# Mutating an antibody Fv against a Blautia HPr domain

The target is the PTS HPr component phosphorylation site from Blautia.

Target sequence: MDRFFIELNTQERVEEYLRIMGKYEGDVKILAGDYEVDGKSVLGIFSLDLSHPVEIILYAADEEIKKRLEKFRV

Starting Fv, numbered sequentially along each chain: VH: EVQLQESGPSLVKPSQTLSLTCSVTGDSLTSDDFSWIRKFPGNKLEYMGYIINKGNPRYHPSLKSRISITRDTSKNQHYLQLSSVTTEDTATYYCANTTLDYWGEGTLVTVSA VL: DIVLTQSPATLSVTPGDSVSLSCRASQSVYSFFHWYQQKSHESPRLLIKYADLLESGIPSRFSGSGSGTDFTLSINSVETEDFGMYFCQQEWGMILTFGGGTKLEIK

Folding the sequences together gives this model.
């Protein structure tokens, strides 16, 4: 299980993030304050306050996915 | 793997409230976020609404005055209520996760006098 | 609502033919756009995510393209199990919408 903060504060970043996660086979959550959503869900992600970094939890190890997510990491 | 199954009445009279249950089994790892979709005769699909973020539902505007989506996480169940139904609400009703990659089998509900 | 217009409404083909199905959005949905297959008496099955990402377990004869308002689902060498309904769907608008569907049927 990997946890880190990412910045998803533009439509373009959310779109790119979701395309990366479209190839991730494990479960993923995104946390913002008291809210928790499916990290593969467009609806879930856009329901959050994205003006600040959010925390991602990747439940299955995947070094290629982590490498691709580095551009969002804060 | 997540499995979803809809249950409820197959026949409802006009003006009544349609109530359906979605039962979730299997390994639902990341959230209790689910949605309801219906398919009308003639193969038209309508996304009815969803519930996420600790129970905050969101609804299709055309249904907002008649629809309620709720959940009971202790029972792994999600509920759809649609009030004041008419024959135009006859459809196959599906529950699904919010990414729409896990769908229930669907249940046909006929609204008829 | 964002309206998705699918064409053609029906496409009659012989197994082995290659085909393309069109979906046009009333406004840009960027790549928040997906394709589903639904066969008789079955639930919809996700085929393509985000315009062009093949879902796990879907045969490679299926592919998708497009962004913004114009999207295409292609099937290279249609097989008999491919006949059925195909729906496009968008996730950019506040409420998800589906296209009216294209029926792929045997000629």
């Amino acid at each position: 299980m990997d946890r880190f903060f990412i910045e998803l504060n533009t439509q373009e970043r959310v779109e790119e993030y979701l395309r990366i996660m479209g190839k991730y086979e494990g479960d993923v959550k995104i946390l913002a304050g008291d809210y928790e959503v499916d990290g593969k869900s467009v609806l879930g992600i856009f329901s959050l306050d994205l003006s600040h970094p959010v925390e991602i939890i990747l439940y299955a190890a995947d070094e290629e996915i982590k490498k691709r997510l580095e551009k969002f990491r804060v | 793997e997540v499995q979803l199954q809809e249950s409820g009445p197959s026949l409802v009279k006009p003006s009544q409230t349609l109530s359906l249950t979605c039962s979730v089994t299997g390994d639902s790892l990341t959230s209790d976020d689910f949605s309801w979709i219906r398919k009308f005769p003639g193969n038209k699909l309508e996304y009815m609404g969803y519930i996420i973020n600790k129970g905050n539902p969101r609804y299709h505007p055309s249904l907002k005055s008649r629809i309620s989506i709720t959940r009971d996480t202790s029972k792994n169940q999600h509920y759809l209520q649609l009030s004041s139904v008419t024959t135009e609400d006859t459809a196959t009703y599906y529950c699904a996760n919010t990414t729409l990659d896990y769908w229930g089998e669907g249940t046909l509900v006929t609204v008829s006098a | 609502d964002i309206v998705l217009t699918q064409s053609p409404a029906t496409l009659s083909v012989t197994p082995g033919d290659s085909v393309s199905l069109s979906c046009r959005a009333s406004q840009s949905v960027y790549s928040f756009f997906h394709w589903y297959q639904q066969k008789s008496h079955e639930s919809p099955r996700l085929l393509i995510k985000y315009a062009d990402l093949l879902e796990s377990g879907i045969p490679s004869r299926f592919s998708g393209s497009g962004s913004g308002t114009d999207f295409t689902l292609s099937i290279n060498s249609v097989e008999t199990e491919d006949f059925g309904m195909y729906f496009c769907q968008q996730e950019w608008g506040m409420i998800l919408t589906f296209g009216g569907g294209t029926k792929l049927e045997i000629k």

All structures and binding outcomes here are computed, and none has been measured in an assay.

## VL E91->L

What happens when leucine replaces this CDR-L3 glutamate in the starting design?

Prediction: Affinity is higher. Both side chains rest against target V42, but leucine probably suits that greasy neighbor better than a charge does. VH I52 and T98 also gain packing on target V37 and L43, while VH N53 loses its hydrogen bond to target S47. This variant becomes the running best.

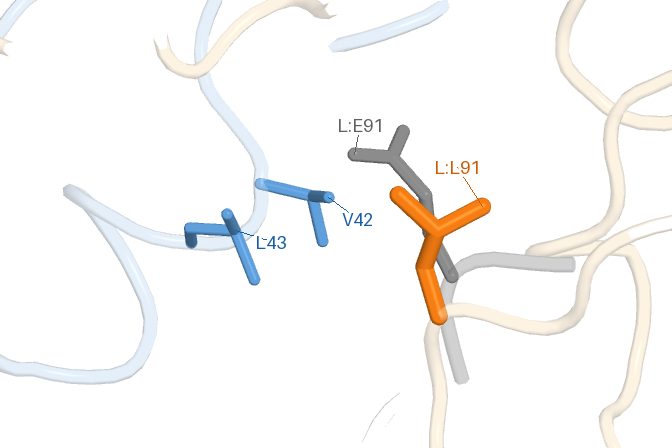
VL E91->L beside target V42 and L43, with the old side chain gray, the new one orange and target residues blue. Only one of the repeated predictions is pictured each time, with dashes for its possible hydrogen bonds; only those that persist from model to model count as bonds in the text.

## VL F32->W

How does a larger ring fare in CDR-L1?

Prediction: Binding is expected to be far weaker. VL F32 nestles among target V14, E15, V42 and F46. With tryptophan the complex cannot be modelled reliably, so overcrowding is a plausible but unconfirmed cause. Phenylalanine stays.

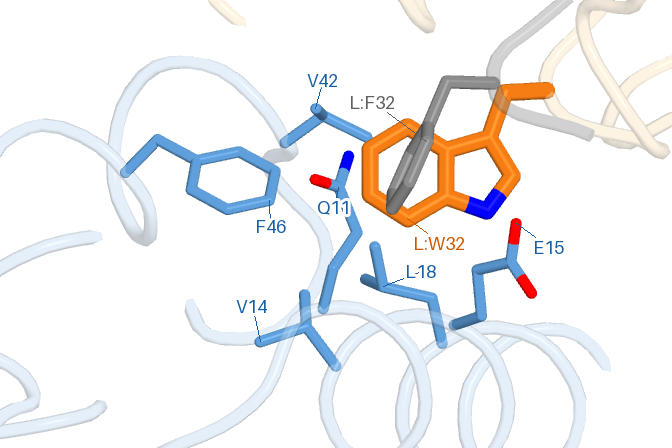
VL F32->W with target Q11, V14, E15, L18, V42 and F46.

## VL S31->T, W92->K and I95->P

What do one CDR-L1 and two CDR-L3 mutations do together?

Prediction: Affinity is essentially unchanged. VL T31 preserves serine's hydrogen bonds to target E15. VL K92 still touches target Q11 but gives up tryptophan's contact with F46, and neither residue at VL 95 engages the target steadily. New contacts, including a hydrogen bond from VL Y30 to target Q11, may compensate. None of the three is kept.

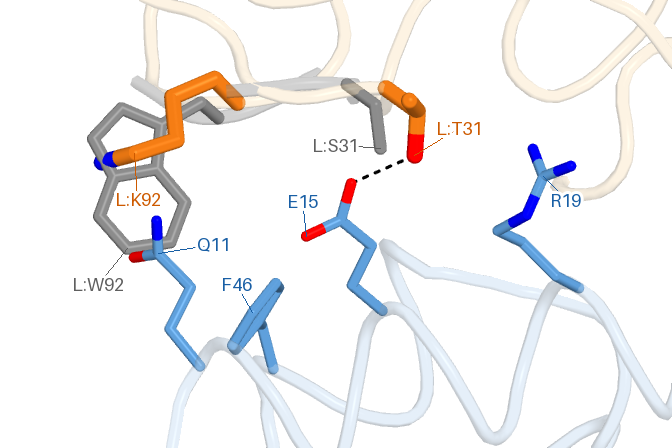
VL S31->T and W92->K with target Q11, E15, R19 and F46.

## VL L53->M

Does a longer, more flexible side chain matter in CDR-L2?

Prediction: The calculation has no clear preference. Leucine lies against target R19, and methionine extends along that helix to G22 and K23 as well. Touching more residues need not improve a design, and the running best stands.

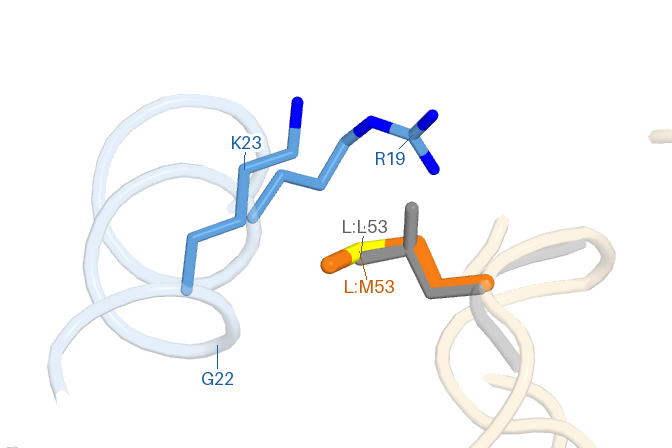
VL L53->M with target R19, G22 and K23.

## VH T99->Q and VL Y30->L

What follows from changing CDR-H3 and CDR-L1 at once?

Prediction: The pair is predicted to weaken binding. VH Q99 retains threonine's packing on target K40 and S41 and adds a hydrogen bond to D38. VL L30 contacts target E15, whereas tyrosine lay against Q11. This variant alone cannot show which mutation is responsible, and both are dropped.

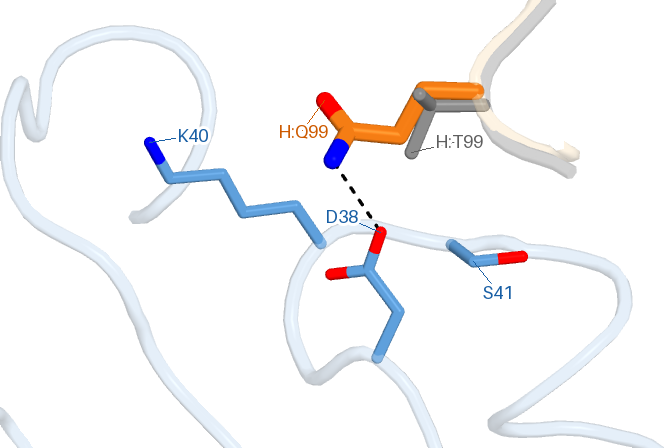
VH T99->Q with target D38, K40 and S41.

## VL Y30->L and S31->T

How does the same leucine behave with a neighboring CDR-L1 mutation?

Prediction: Affinity is lower. VL L30 again trades target Q11 for E15. VL T31 keeps the hydrogen bonds to target E15 but loses the packing, and VL W92 slips off target F46. Two variants with lower predicted affinity share VL Y30->L, making the lost ring a likely cause, though it is never tested alone. Neither mutation is retained.

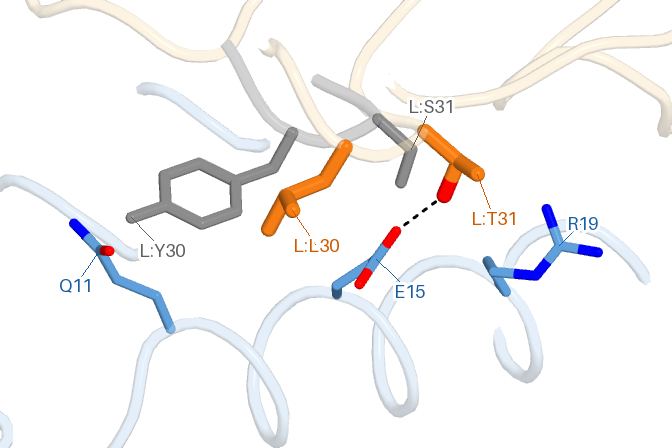
VL Y30->L and S31->T with target Q11, E15 and R19.

## VH L29->F and VL L53->I

What comes of exchanging one hydrophobic residue for another in both CDR-H1 and CDR-L2?

Prediction: This variant is predicted to bind more tightly. VH L29 offered a backbone hydrogen bond to target K29, whereas phenylalanine spreads over D27, V28, K29 and Y59, a surface that plausibly suits a broad ring. VL I53 keeps contact with target R19 and adds K23. The credit cannot be divided, and both enter the running best.

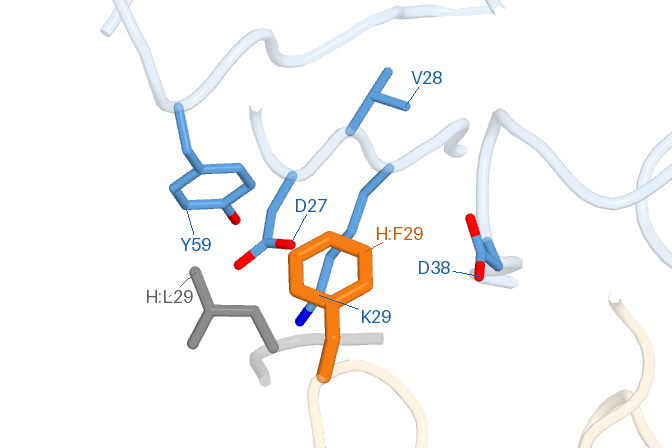
VH L29->F with target D27, V28, K29, D38 and Y59.

## VL I53->E

What if this CDR-L2 position carries a negative charge?

Prediction: The mutation is strongly disfavored by the calculation. Glutamate forms a salt bridge with target R19 but loses isoleucine's packing on R19 and K23. VL K49 also lets go of target G22, and VL S31 loses its backbone hydrogen bond to target E15. Covering the hydrocarbon stems of the basic residues seems more valuable here than pairing charges. Isoleucine stays.

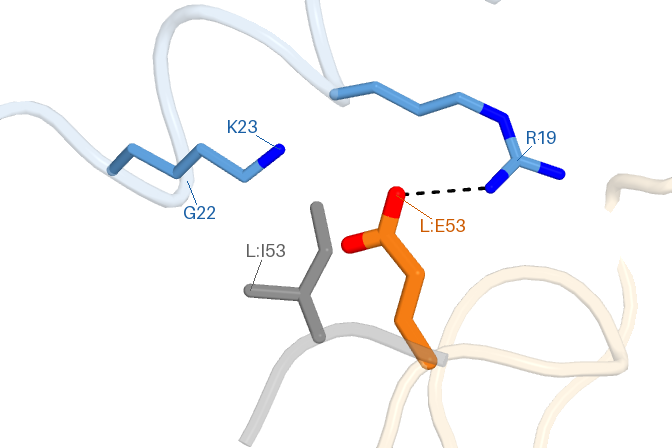
VL I53->E with target R19, G22 and K23.

## VL D52->Q

And what if the adjacent CDR-L2 position loses its negative charge?

Prediction: Affinity is much lower. VL D52 makes a salt bridge with target R19, which neutral glutamine only grazes. VL Y50 loses its hold on that arginine too, and VL I53 parts from target K23. The aspartate probably positions the arginine for the rest of the loop, and it remains in place.

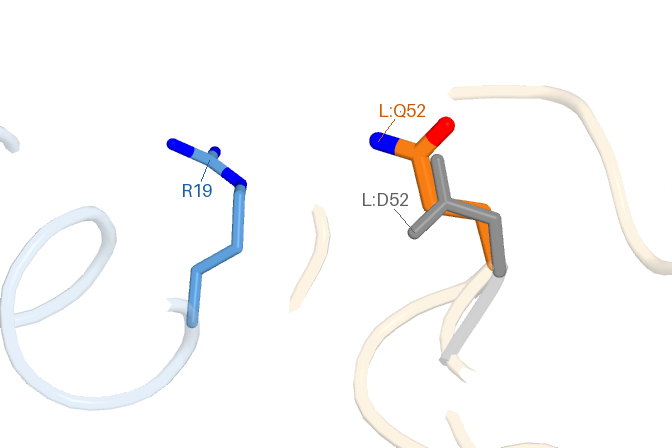
VL D52->Q with target R19.

## VH D33->E, VH N56->R and VL Y50->H

What is the combined effect of mutations in CDR-H1, CDR-H2 and CDR-L2?

Prediction: Together they are expected to enhance affinity. VH D33 only brushed target E36 through D38, but the longer glutamate packs against V37 and hydrogen-bonds to the D38 backbone. VH R56 finds no lasting partner, where asparagine skimmed target Y35. VL H50 preserves tyrosine's contacts with target L18 and R19, though not its hydrogen bond to the K40 backbone. No single mutation can be credited, and all three join the running best.

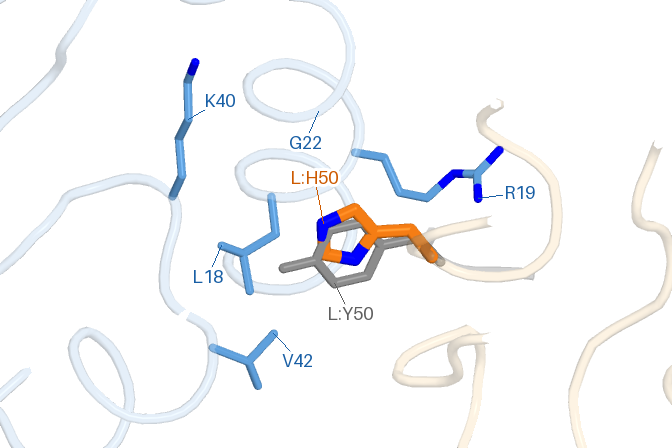
VL Y50->H with target L18, R19, G22, K40 and V42.

## VH N53->G

Does removing a CDR-H2 side chain make a difference?

Prediction: Affinity stays about level. Asparagine leans on target E36, and glycine hardly reaches it, so this contact appears to contribute little. The running best keeps asparagine.

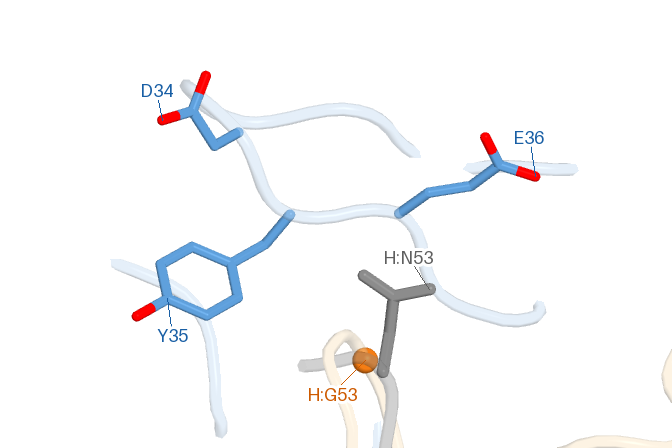
VH N53->G with target D34, Y35 and E36.

## VL Y30->F

What happens when this CDR-L1 tyrosine loses only its hydroxyl?

Prediction: Binding is expected to be much the same. Phenylalanine lies against target Q11 just as tyrosine does. Together with the leucine variants, this suggests that the ring matters and the hydroxyl is dispensable. The mutation is not carried forward.

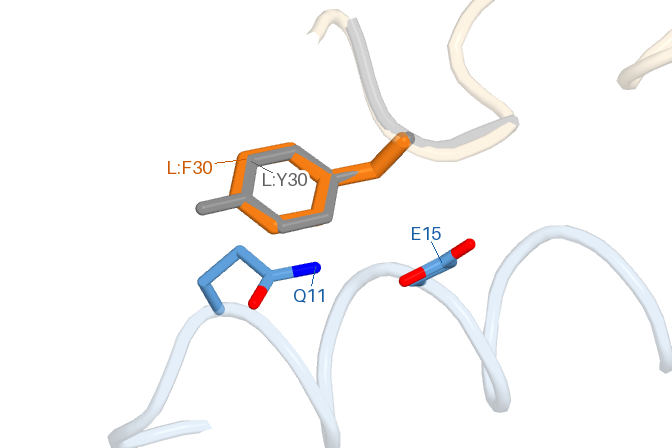
VL Y30->F with target Q11 and E15.

## VH E33->D and Y50->F

How does restoring the CDR-H1 aspartate while trimming a CDR-H2 tyrosine turn out?

Prediction: Affinity shows no clear change. VH D33 holds the hydrogen bond to the target D38 backbone but loses V37, which VH I52 now touches. VH F50 stays on target L43 and adds S47. The extra length of VH E33 thus seems unnecessary, at least in this pairing. Neither mutation is adopted.

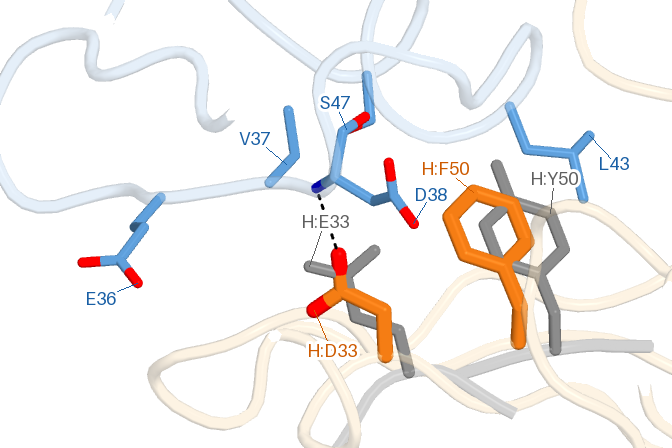
VH E33->D and Y50->F with target E36, V37, D38, L43 and S47.

## VL F32->L and D52->G

What do smaller residues in CDR-L1 and CDR-L2 bring?

Prediction: They are expected to reduce affinity sharply. VL L32 reaches target V42 and F46 but loses phenylalanine's contacts with V14, E15 and L18. VL G52 abandons the salt bridge to target R19, and VL H50 detaches from that arginine as well. The lost salt bridge could suffice, given VL D52->Q, so leucine's share is uncertain. Both are discarded.

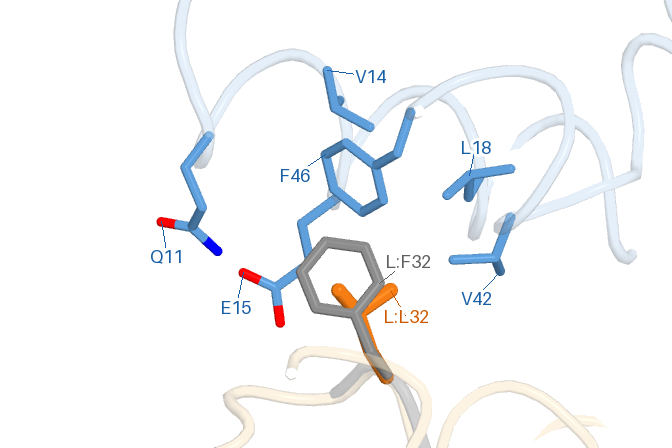
VL F32->L with target Q11, V14, E15, L18, V42 and F46.

## VL S31->D

How does an acid fare in place of this CDR-L1 serine?

Prediction: The variant is predicted to bind more weakly. Aspartate keeps the backbone hydrogen bond to target E15 and gains a salt bridge with R19. However, it replaces serine's side-chain hydrogen bond with a negative charge close to target E15, and VL H50 stops packing on target R19. These costs likely outweigh the new ion pair, and serine stays.

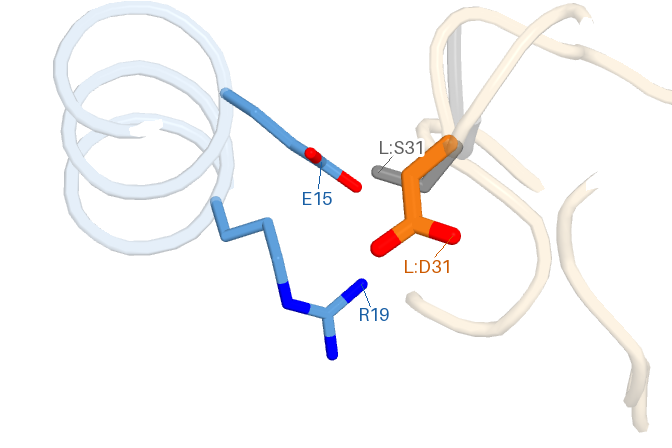
VL S31->D with target E15 and R19.

## VH Y50->M, VL F32->Y and VL K49->R

What results from changing CDR-H2, CDR-L1 and the VL framework together?

Prediction: Affinity is far lower. In the running best, VH Y50 covers target L43, VL F32 sits between target helices, and VL K49 hydrogen-bonds to the target G22 backbone. The variant yields no dependable structure, so its contacts cannot explain the result. An added hydroxyl at VL 32 may fit poorly, but any of the three could be responsible, and none is kept.

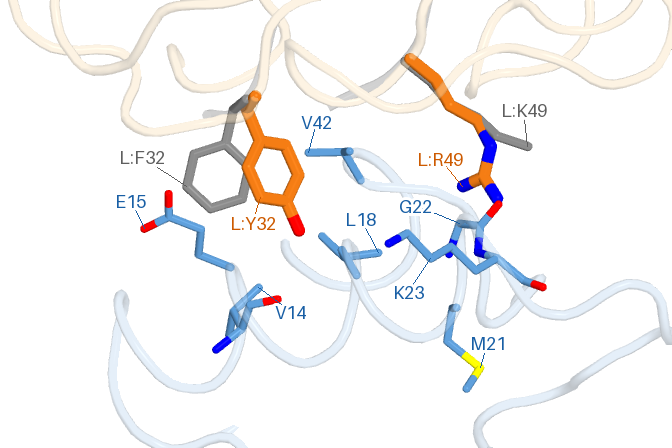
VL F32->Y and K49->R laid onto the earlier design's pose, with target V14, E15, L18, M21, G22, K23 and V42.

## What the target wants from a binder

The best design overall carries VH L29->F, D33->E and N56->R with VL Y50->H, L53->I and E91->L. Its interface is modelled with confidence, and its predicted affinity is much higher than the starting design's.

Final sequence: VH: EVQLQESGPSLVKPSQTLSLTCSVTGDSFTSDEFSWIRKFPGNKLEYMGYIINKGRPRYHPSLKSRISITRDTSKNQHYLQLSSVTTEDTATYYCANTTLDYWGEGTLVTVSA VL: DIVLTQSPATLSVTPGDSVSLSCRASQSVYSFFHWYQQKSHESPRLLIKHADILESGIPSRFSGSGSGTDFTLSINSVETEDFGMYFCQQLWGMILTFGGGTKLEIK

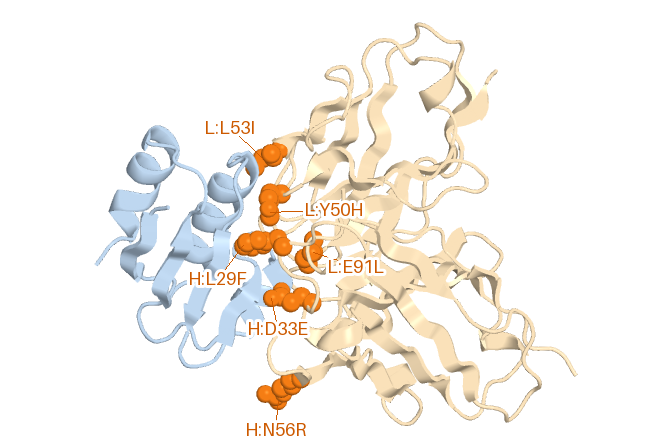
The whole final complex, with the target pale blue, the binder pale orange and side chains that differ from the start as orange spheres.

The predictions favor nonpolar cover for the target's helical patch around V14, L18, V42 and F46, with phenylalanine at VL 32 and leucine rather than glutamate at VL 91. Nearby, target L43 is covered by VH Y47, VH Y50 and VL L96.

Around target R19, they favor aspartate at VL 52 beside a hydrophobic residue at VL 53. Target E15 appears to suit a small hydroxyl side chain at VL 31, and target Q11 an aromatic ring at VL 30. VH F29, lying across target D27 through K29 and Y59, is part of a favored pair, though it is untested alone.

The calculations argue against replacing VL F32, neutralizing VL D52, or putting acids at VL 31 or 53. Both of those acids form a salt bridge with target R19 yet lower predicted affinity, so a new charge pair has to be weighed against the packing and hydrogen bonds it displaces.